# Substitutions in a minibinder for a DUF4258 protein

The target is a DUF4258 domain-containing protein from Bacillota.

Target sequence: MWLENGTDTAGLNHIITEHADDFLNKGITQEQIPDYVMNALENGKIVGYQGRGTGRPIYEFTYNGEIHKVAITVGNNGFIVGANPK

Starting binder sequence: MEEAYRQLDEIIENSPNLETATRRFEAWLDRAAEEFAGGLSPAVMRKFLRLNFRLGWRHHLRKRAAQQ

This is the structural model for those sequences.
Amino acid sequence: MWLENGTDTAGLNHIITEHADDFLNKGITQEQIPDYVMNALENGKIVGYQGRGTGRPIYEFTYNGEIHKVAITVGNNGFIVGANPK
Amino acid sequence: MEEAYRQLDEIIENSPNLETATRRFEAWLDRAAEEFAGGLSPAVMRKFLRLNFRLGWRHHLRKRAAQQ
């Protein structure tokens, strides 16, 4: 585990704590975030990287008939640890 | 966050095949979603954990294939 011990939920709570307003500004509610991220990973294509070095991959995909972008970090065990809309 | 992922990783790492992993995951899922939802709907947390189970198992298989 890369983080200190705590009682926080899985990465979804982390994502919401940091980015819920950003998702909502794109029309994505908290309840929709799992499906949104899943669509990006399953149906999207990587179009860039956020930050320097290896960076966080940015996925481009169609959601609700519109083109969306979301940066997603996947951890060492394949689990989602972070996501932010672009 | 990390406790839910620790438990999910244990299920994946200790299961000999997908059938067993899925059975153990499903037996764990509802309790984990309620315990770890943290104010979110357990239904939303179940969706997120299912996504992570699928991604984690795929990663697990890739890791084992690379070691052979």

Every structure and every effect on binding described here comes from computation, not experiment.

## Round 1: Asn52→Phe

Asn52, in the binder's third helix, rests against target Phe79 and hydrogen-bonds to the backbone of target Ile80. Could you say whether phenylalanine is a favourable change?

Prediction: No, strongly unfavourable. The ring touches both residues but cannot make the hydrogen bond, and binder Tyr5 loses its own bond to Ile80. This stretch of backbone probably needs polar partners.

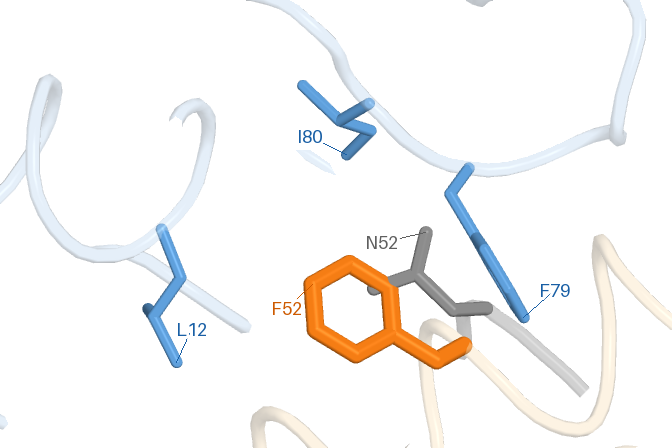
Asn52→Phe beside target Leu12, Phe79 and Ile80, with the old side chain gray, the new one orange and target residues blue. Only one of the repeated predictions is pictured each time, with dashes for its possible hydrogen bonds; only those that persist from model to model count as bonds in the text.

## Round 2: His59→Val

Farther along that helix, His59 touches target loop residues Asn76, Asn77 and Gly78, hydrogen-bonding to the Asn76 backbone. Would valine make a stronger or weaker candidate?

Prediction: Stronger, it seems, and Val59 enters the running best. It keeps only the Asn77 and Gly78 contacts. A compact side chain may fit this loop well enough to outweigh the lost bond.

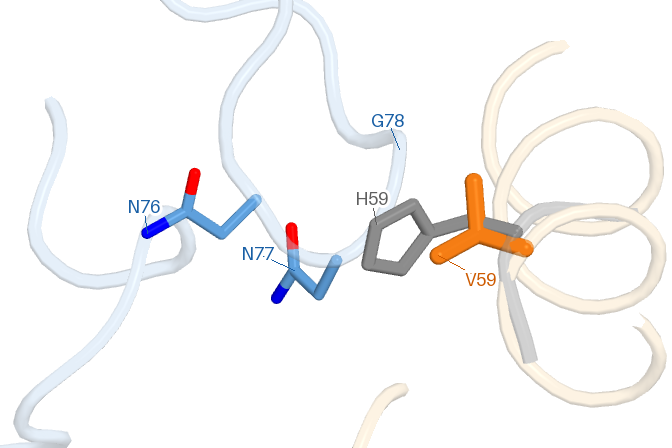
His59→Val beside target Asn76, Asn77 and Gly78.

## Round 3: Leu55→Tyr

Leu55, in the binder's third helix, leans on target Ile80. Is tyrosine expected to enhance or reduce affinity?

Prediction: Neither, so leucine stays. Tyrosine leaves Ile80 for target Leu41, Glu42 and Gly78, hydrogen-bonding to Glu42. The gains and the loss may cancel.

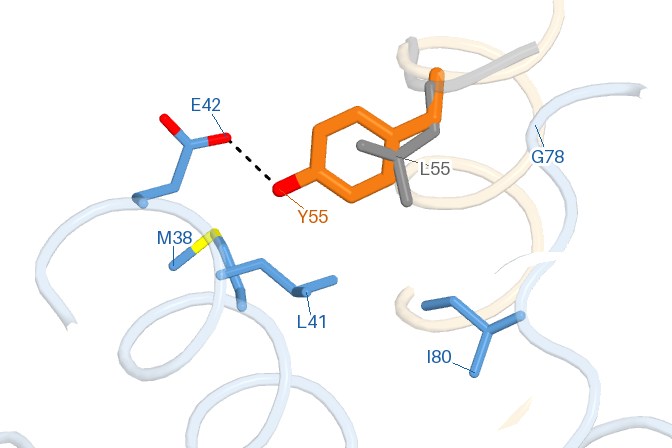
Leu55→Tyr among target Leu41, Glu42, Gly78 and Ile80.

## Round 4: Val59→Leu

Binder Val59 sits against target Asn77 and Gly78. Does leucine compromise binding?

Prediction: Yes, binding is compromised. Leucine keeps Asn77 but loses Gly78. Valine, shorter and branched nearer the backbone, seems to fit this loop better than either leucine or histidine.

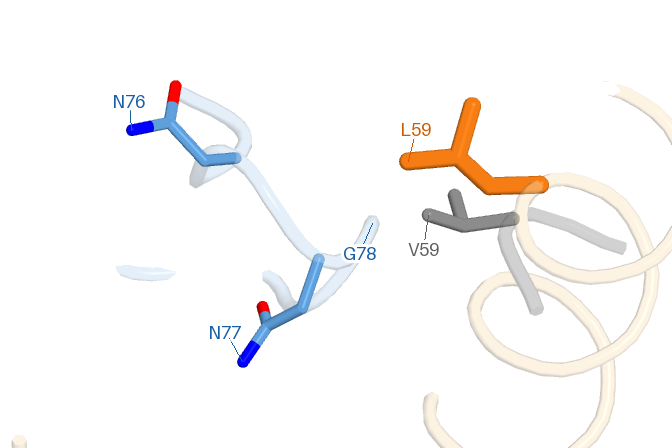
Val59→Leu beside target Asn76, Asn77 and Gly78.

## Round 5: Leu8→Phe

Leu8, in the binder's first helix, meets target Phe79. Does phenylalanine favour or disfavour binding?

Prediction: It strongly disfavours binding. The new ring still touches Phe79, but binder Asp9 and Ile12 no longer do, and binder Tyr5 loses its bond to target Ile80. The extra bulk probably displaces the helix.

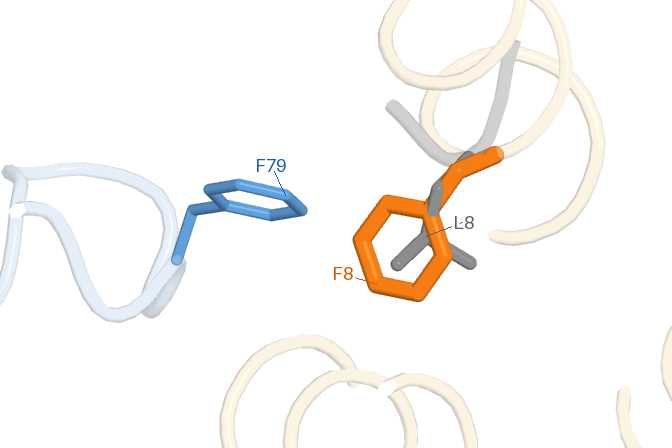
Leu8→Phe beside target Phe79.

## Round 6: Arg6→Ser

Arg6, also in the first helix, makes no lasting contact with the target. Is the serine variant worth synthesizing for tighter binding?

Prediction: Probably not; binding looks unchanged, and arginine stays. Serine makes no steady contact either, suggesting that size and charge matter little here.

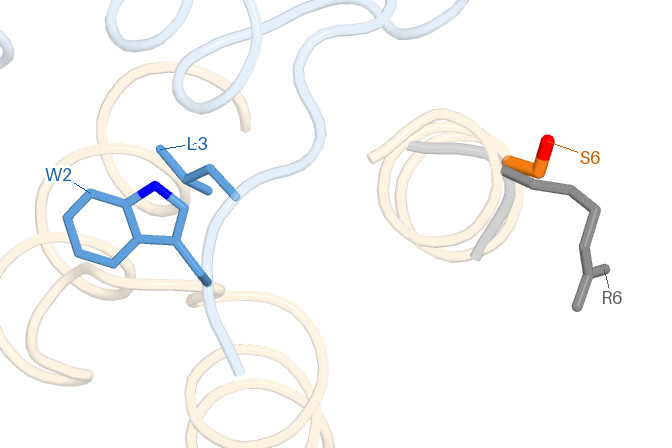
Arg6→Ser with target Trp2 and Leu3.

## Round 7: Phe48→Asn

Phe48, in the binder's third helix, nestles among target Gly11, Leu12, Pro34 and Ile80. Is asparagine a favourable substitution?

Prediction: No, highly unfavourable. Asparagine reaches only Leu12, while binder Val44 loses target Pro34 and binder Met45 loses Leu12. A small polar amide likely leaves this hydrophobic patch poorly filled.

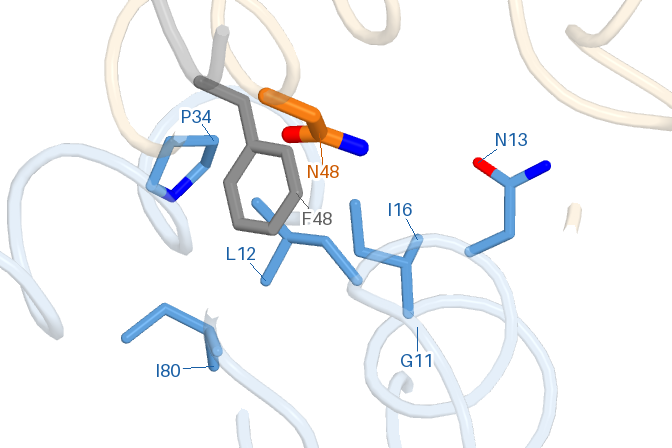
Phe48→Asn among target Gly11, Leu12, Pro34 and Ile80.

## Round 8: Asn52→Phe

With Val59 now in the binder, Asn52 still touches target Phe79 and bonds to the target's Ile80 backbone. Would phenylalanine make a stronger or weaker candidate in this setting?

Prediction: Much weaker, it seems. The ring touches both residues without the hydrogen bond, and binder Phe48 trades target Gly11 and Ile80 for Ile33. Losing the amide's bond, common to both attempts, is a likely cause.

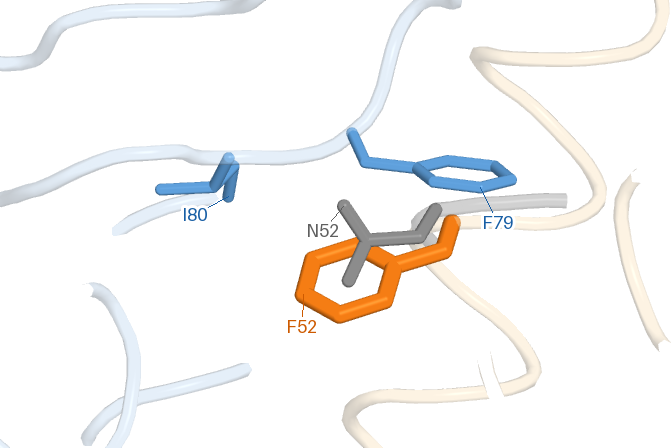
Asn52→Phe beside target Phe79 and Ile80.

## Round 9: Tyr5→Gln

Tyr5, in the binder's first helix, contacts target Gly11, Phe79 and Ile80 and hydrogen-bonds to the Ile80 backbone. Is glutamine expected to enhance or reduce affinity?

Prediction: It is expected to reduce it. Glutamine touches target Leu12 and Phe79 but misses the backbone bond. Though polar, it probably lacks tyrosine's reach and rigidity.

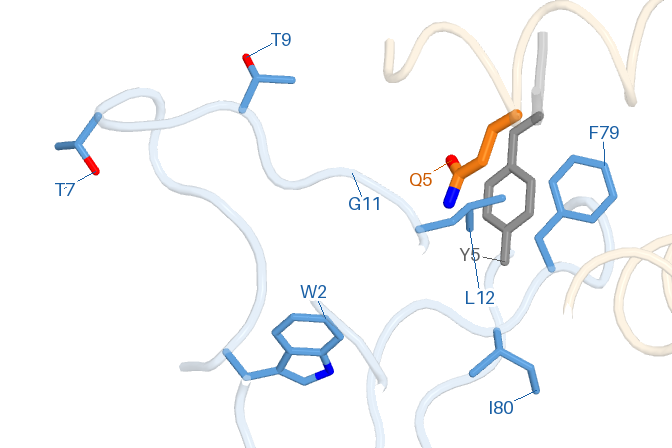
Tyr5→Gln among target Gly11, Leu12, Phe79 and Ile80.

## Round 10: Tyr5→Phe

Phenylalanine keeps the ring of binder Tyr5, minus the hydroxyl that bonds to target Ile80. Does that compromise binding?

Prediction: Yes, it does. The ring now meets target Leu12, Phe79 and Val81, and binder Phe48 loses target Gly11 and Ile80. Together, the two substitutions suggest that this position needs a hydrogen-bonding group held where tyrosine's ring puts it.

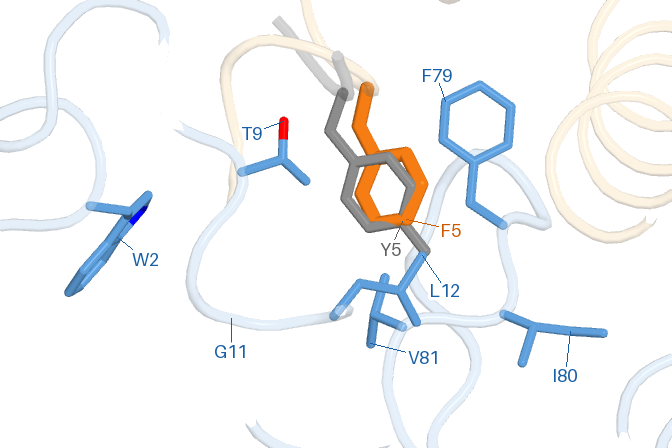
Tyr5→Phe among target Gly11, Leu12, Phe79, Ile80 and Val81.

## Round 11: Leu51→Met

Leu51, in the binder's third helix, lies against target Met38 and Ile80. Does methionine favour or disfavour binding?

Prediction: It does neither, and leucine stays. Methionine keeps Met38 and exchanges Ile80 for target Pro34 and Val37, apparently an even trade of hydrophobic contacts.

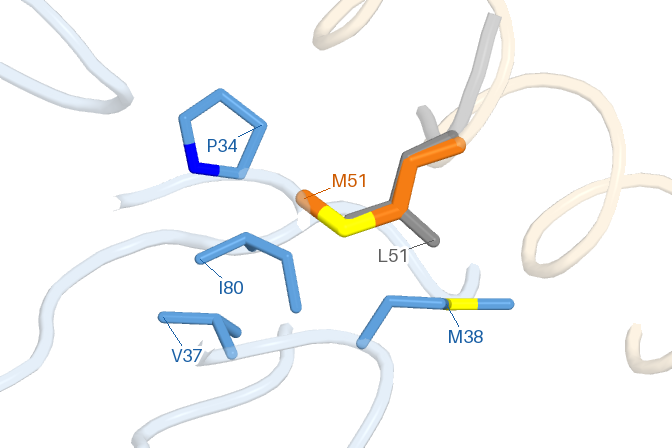
Leu51→Met among target Pro34, Val37, Met38 and Ile80.

## Round 12: Phe48→Trp

Binder Phe48 covers target Gly11, Leu12, Pro34 and Ile80. Is the tryptophan variant worth synthesizing for tighter binding?

Prediction: Yes, likely worth it, and Trp48 joins Val59 in the running best. The larger ring keeps all those contacts and adds target Ile15 and Val37. With asparagine far behind phenylalanine and tryptophan ahead, this patch appears to reward a broad hydrophobic surface.

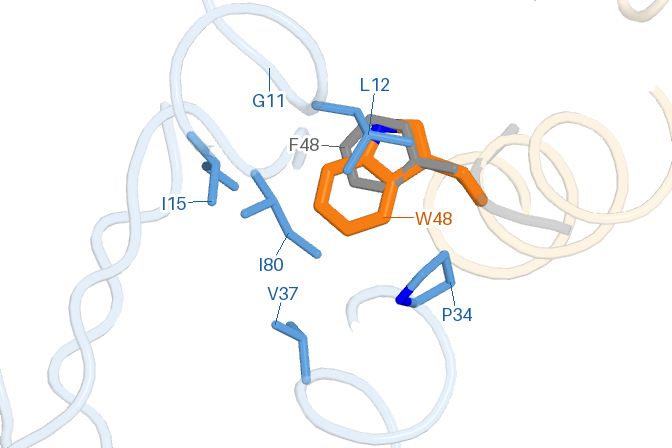
Phe48→Trp among target Gly11, Leu12, Ile15, Pro34, Val37 and Ile80.

## Round 13: Lys63→Arg

Lys63, late in the binder's third helix, hydrogen-bonds to the backbone of target Asn76. Would you call arginine a favourable change?

Prediction: Neutral, neither favourable nor harmful, so lysine stays. Arginine makes the same bond, and one long, positive side chain seems to serve as well as the other.

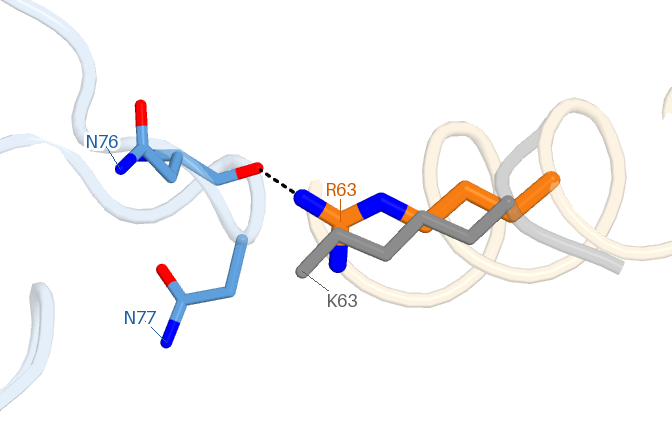
Lys63→Arg beside target Asn76 and Asn77.

## Round 14: Leu40→Val

Leu40, in the loop before the binder's third helix, touches target Leu12 and Ile16. Would valine make a stronger or weaker candidate?

Prediction: Stronger, it seems, and Val40 joins the running best. Valine touches target Gln30 instead, and new hydrogen bonds link the backbones of binder Gly39 and Met1 to target Gln30 and Asp8, respectively. The shorter side chain may let the loop settle into a better position.

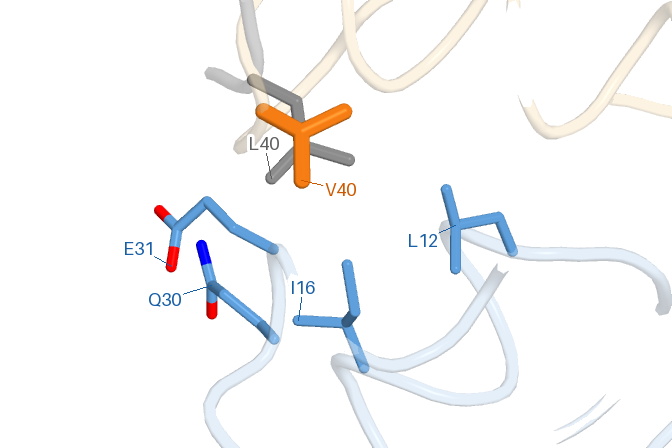
Leu40→Val among target Leu12, Ile16, Gln30 and Glu31.

## Round 15: Glu2→Ala

Glu2, at the start of the binder's first helix, hydrogen-bonds to target Thr9. Is alanine expected to enhance or reduce affinity?

Prediction: Neither, and glutamate stays. Alanine has no lasting target contact, so the bond probably contributes little, perhaps because water competes for it.

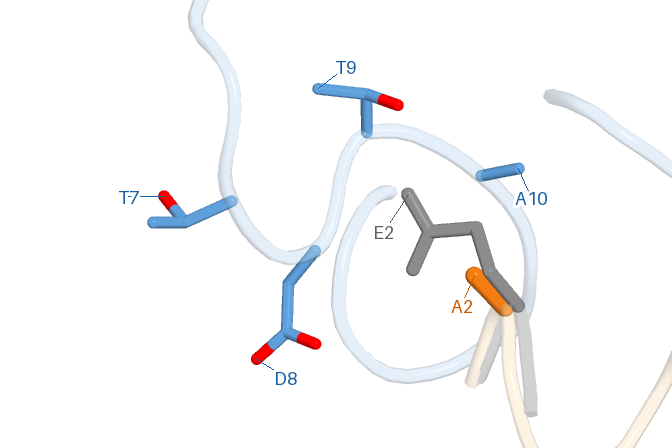
Glu2→Ala near target Thr7, Asp8, Thr9 and Ala10.

## Round 16: Leu8→Phe

The binder now carries Trp48 and Val40, and its Leu8 still meets target Phe79. Does phenylalanine compromise binding here?

Prediction: Yes, severely. The Phe79 contact survives, but binder Met1 loses target Asp8 and Gly11, and binder Glu2 loses target Thr9. Both attempts disturb contacts in or beside the first helix, which suggests crowding.

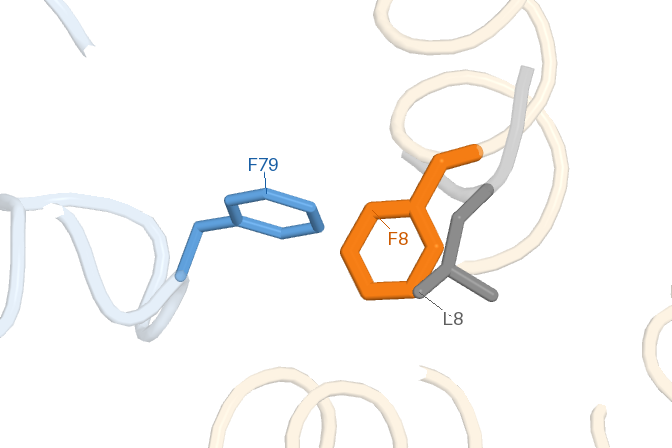
Leu8→Phe next to target Phe79.

## Round 17: Lys63→Glu

In the running best, binder Lys63 now only grazes target Asn76 and Asn77. Does reversing its charge favour or disfavour binding?

Prediction: It does neither, so lysine remains. Glutamate just brushes Asn76. Taken with the arginine result, this suggests a peripheral position where charge hardly matters.

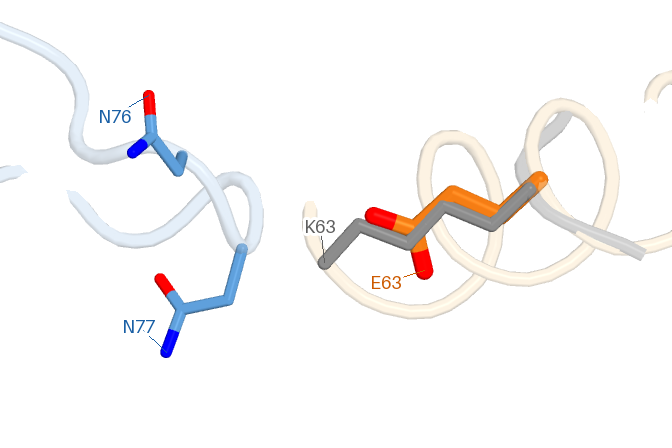
Lys63→Glu beside target Asn76 and Asn77.

## Round 18: Ala37→Phe

Ala37, in the loop after the binder's second helix, makes only glancing contact with target Asn13. Is the phenylalanine variant worth synthesizing for tighter binding?

Prediction: No, it probably binds worse. The ring merely skims target Thr9. Binder Val40 gains target Leu12, while binder Met1 and Glu2 lose their hydrogen bonds. The binder may shift, but the contacts offer no clear explanation.

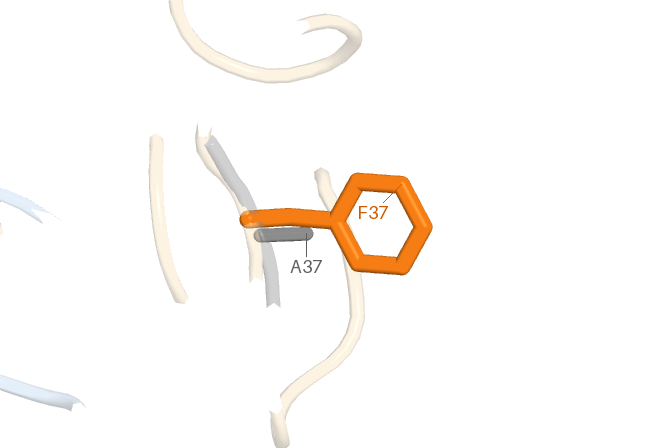
Ala37→Phe, with no target residue close enough to draw.

## Round 19: Leu51→Met

Binder Leu51, now a helical turn from Trp48, still contacts target Met38 and Ile80. Is methionine a favourable change alongside tryptophan?

Prediction: Neutral, and leucine stays. Methionine touches target Pro34 and Met38. Binder Trp48 loses target Val37, while binder Val40 and Leu55 gain target Leu12 and Met38, respectively. The packing seems rearranged without net benefit.

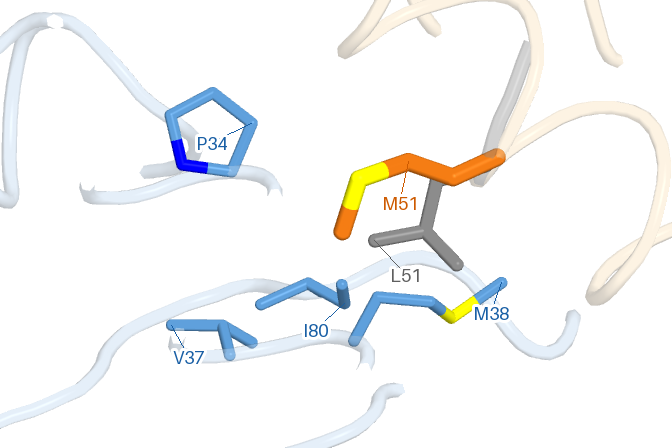
Leu51→Met beside target Pro34, Val37, Met38 and Ile80.

## Leu40→Val/Phe48→Trp/His59→Val

The overall best design carries these three substitutions. It is predicted to bind far better than the start, with a confidently modelled interface.

Final sequence: MEEAYRQLDEIIENSPNLETATRRFEAWLDRAAEEFAGGVSPAVMRKWLRLNFRLGWRVHLRKRAAQQ

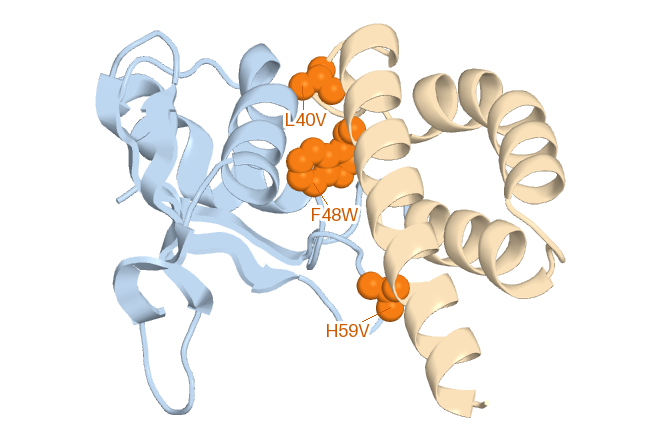
The whole final complex, target pale blue and binder pale orange, with the Leu40→Val/Phe48→Trp/His59→Val side chains as orange spheres.

## What does this target want from a binder?

The predictions favour a large aromatic side chain at binder position 48, with tryptophan the best tried, covering the hydrophobic patch around target Leu12, Pro34 and Ile80. Beside it, they favour binder Tyr5 and Asn52 hydrogen-bonding to the target's Ile80 backbone, and binder Leu8 against target Phe79. Compact valines are preferred at binder position 40, near target Gln30, and position 59, against target Asn77 and Gly78.

Binder positions 2, 6, 51, 55 and 63 tolerate the substitutions tried, with no predicted gain. The predictions argue against phenylalanine at binder positions 8 and 37, leucine at 59, a small polar residue at 48, and substitutions at 5 or 52 that give up a hydrogen bond to the target's backbone.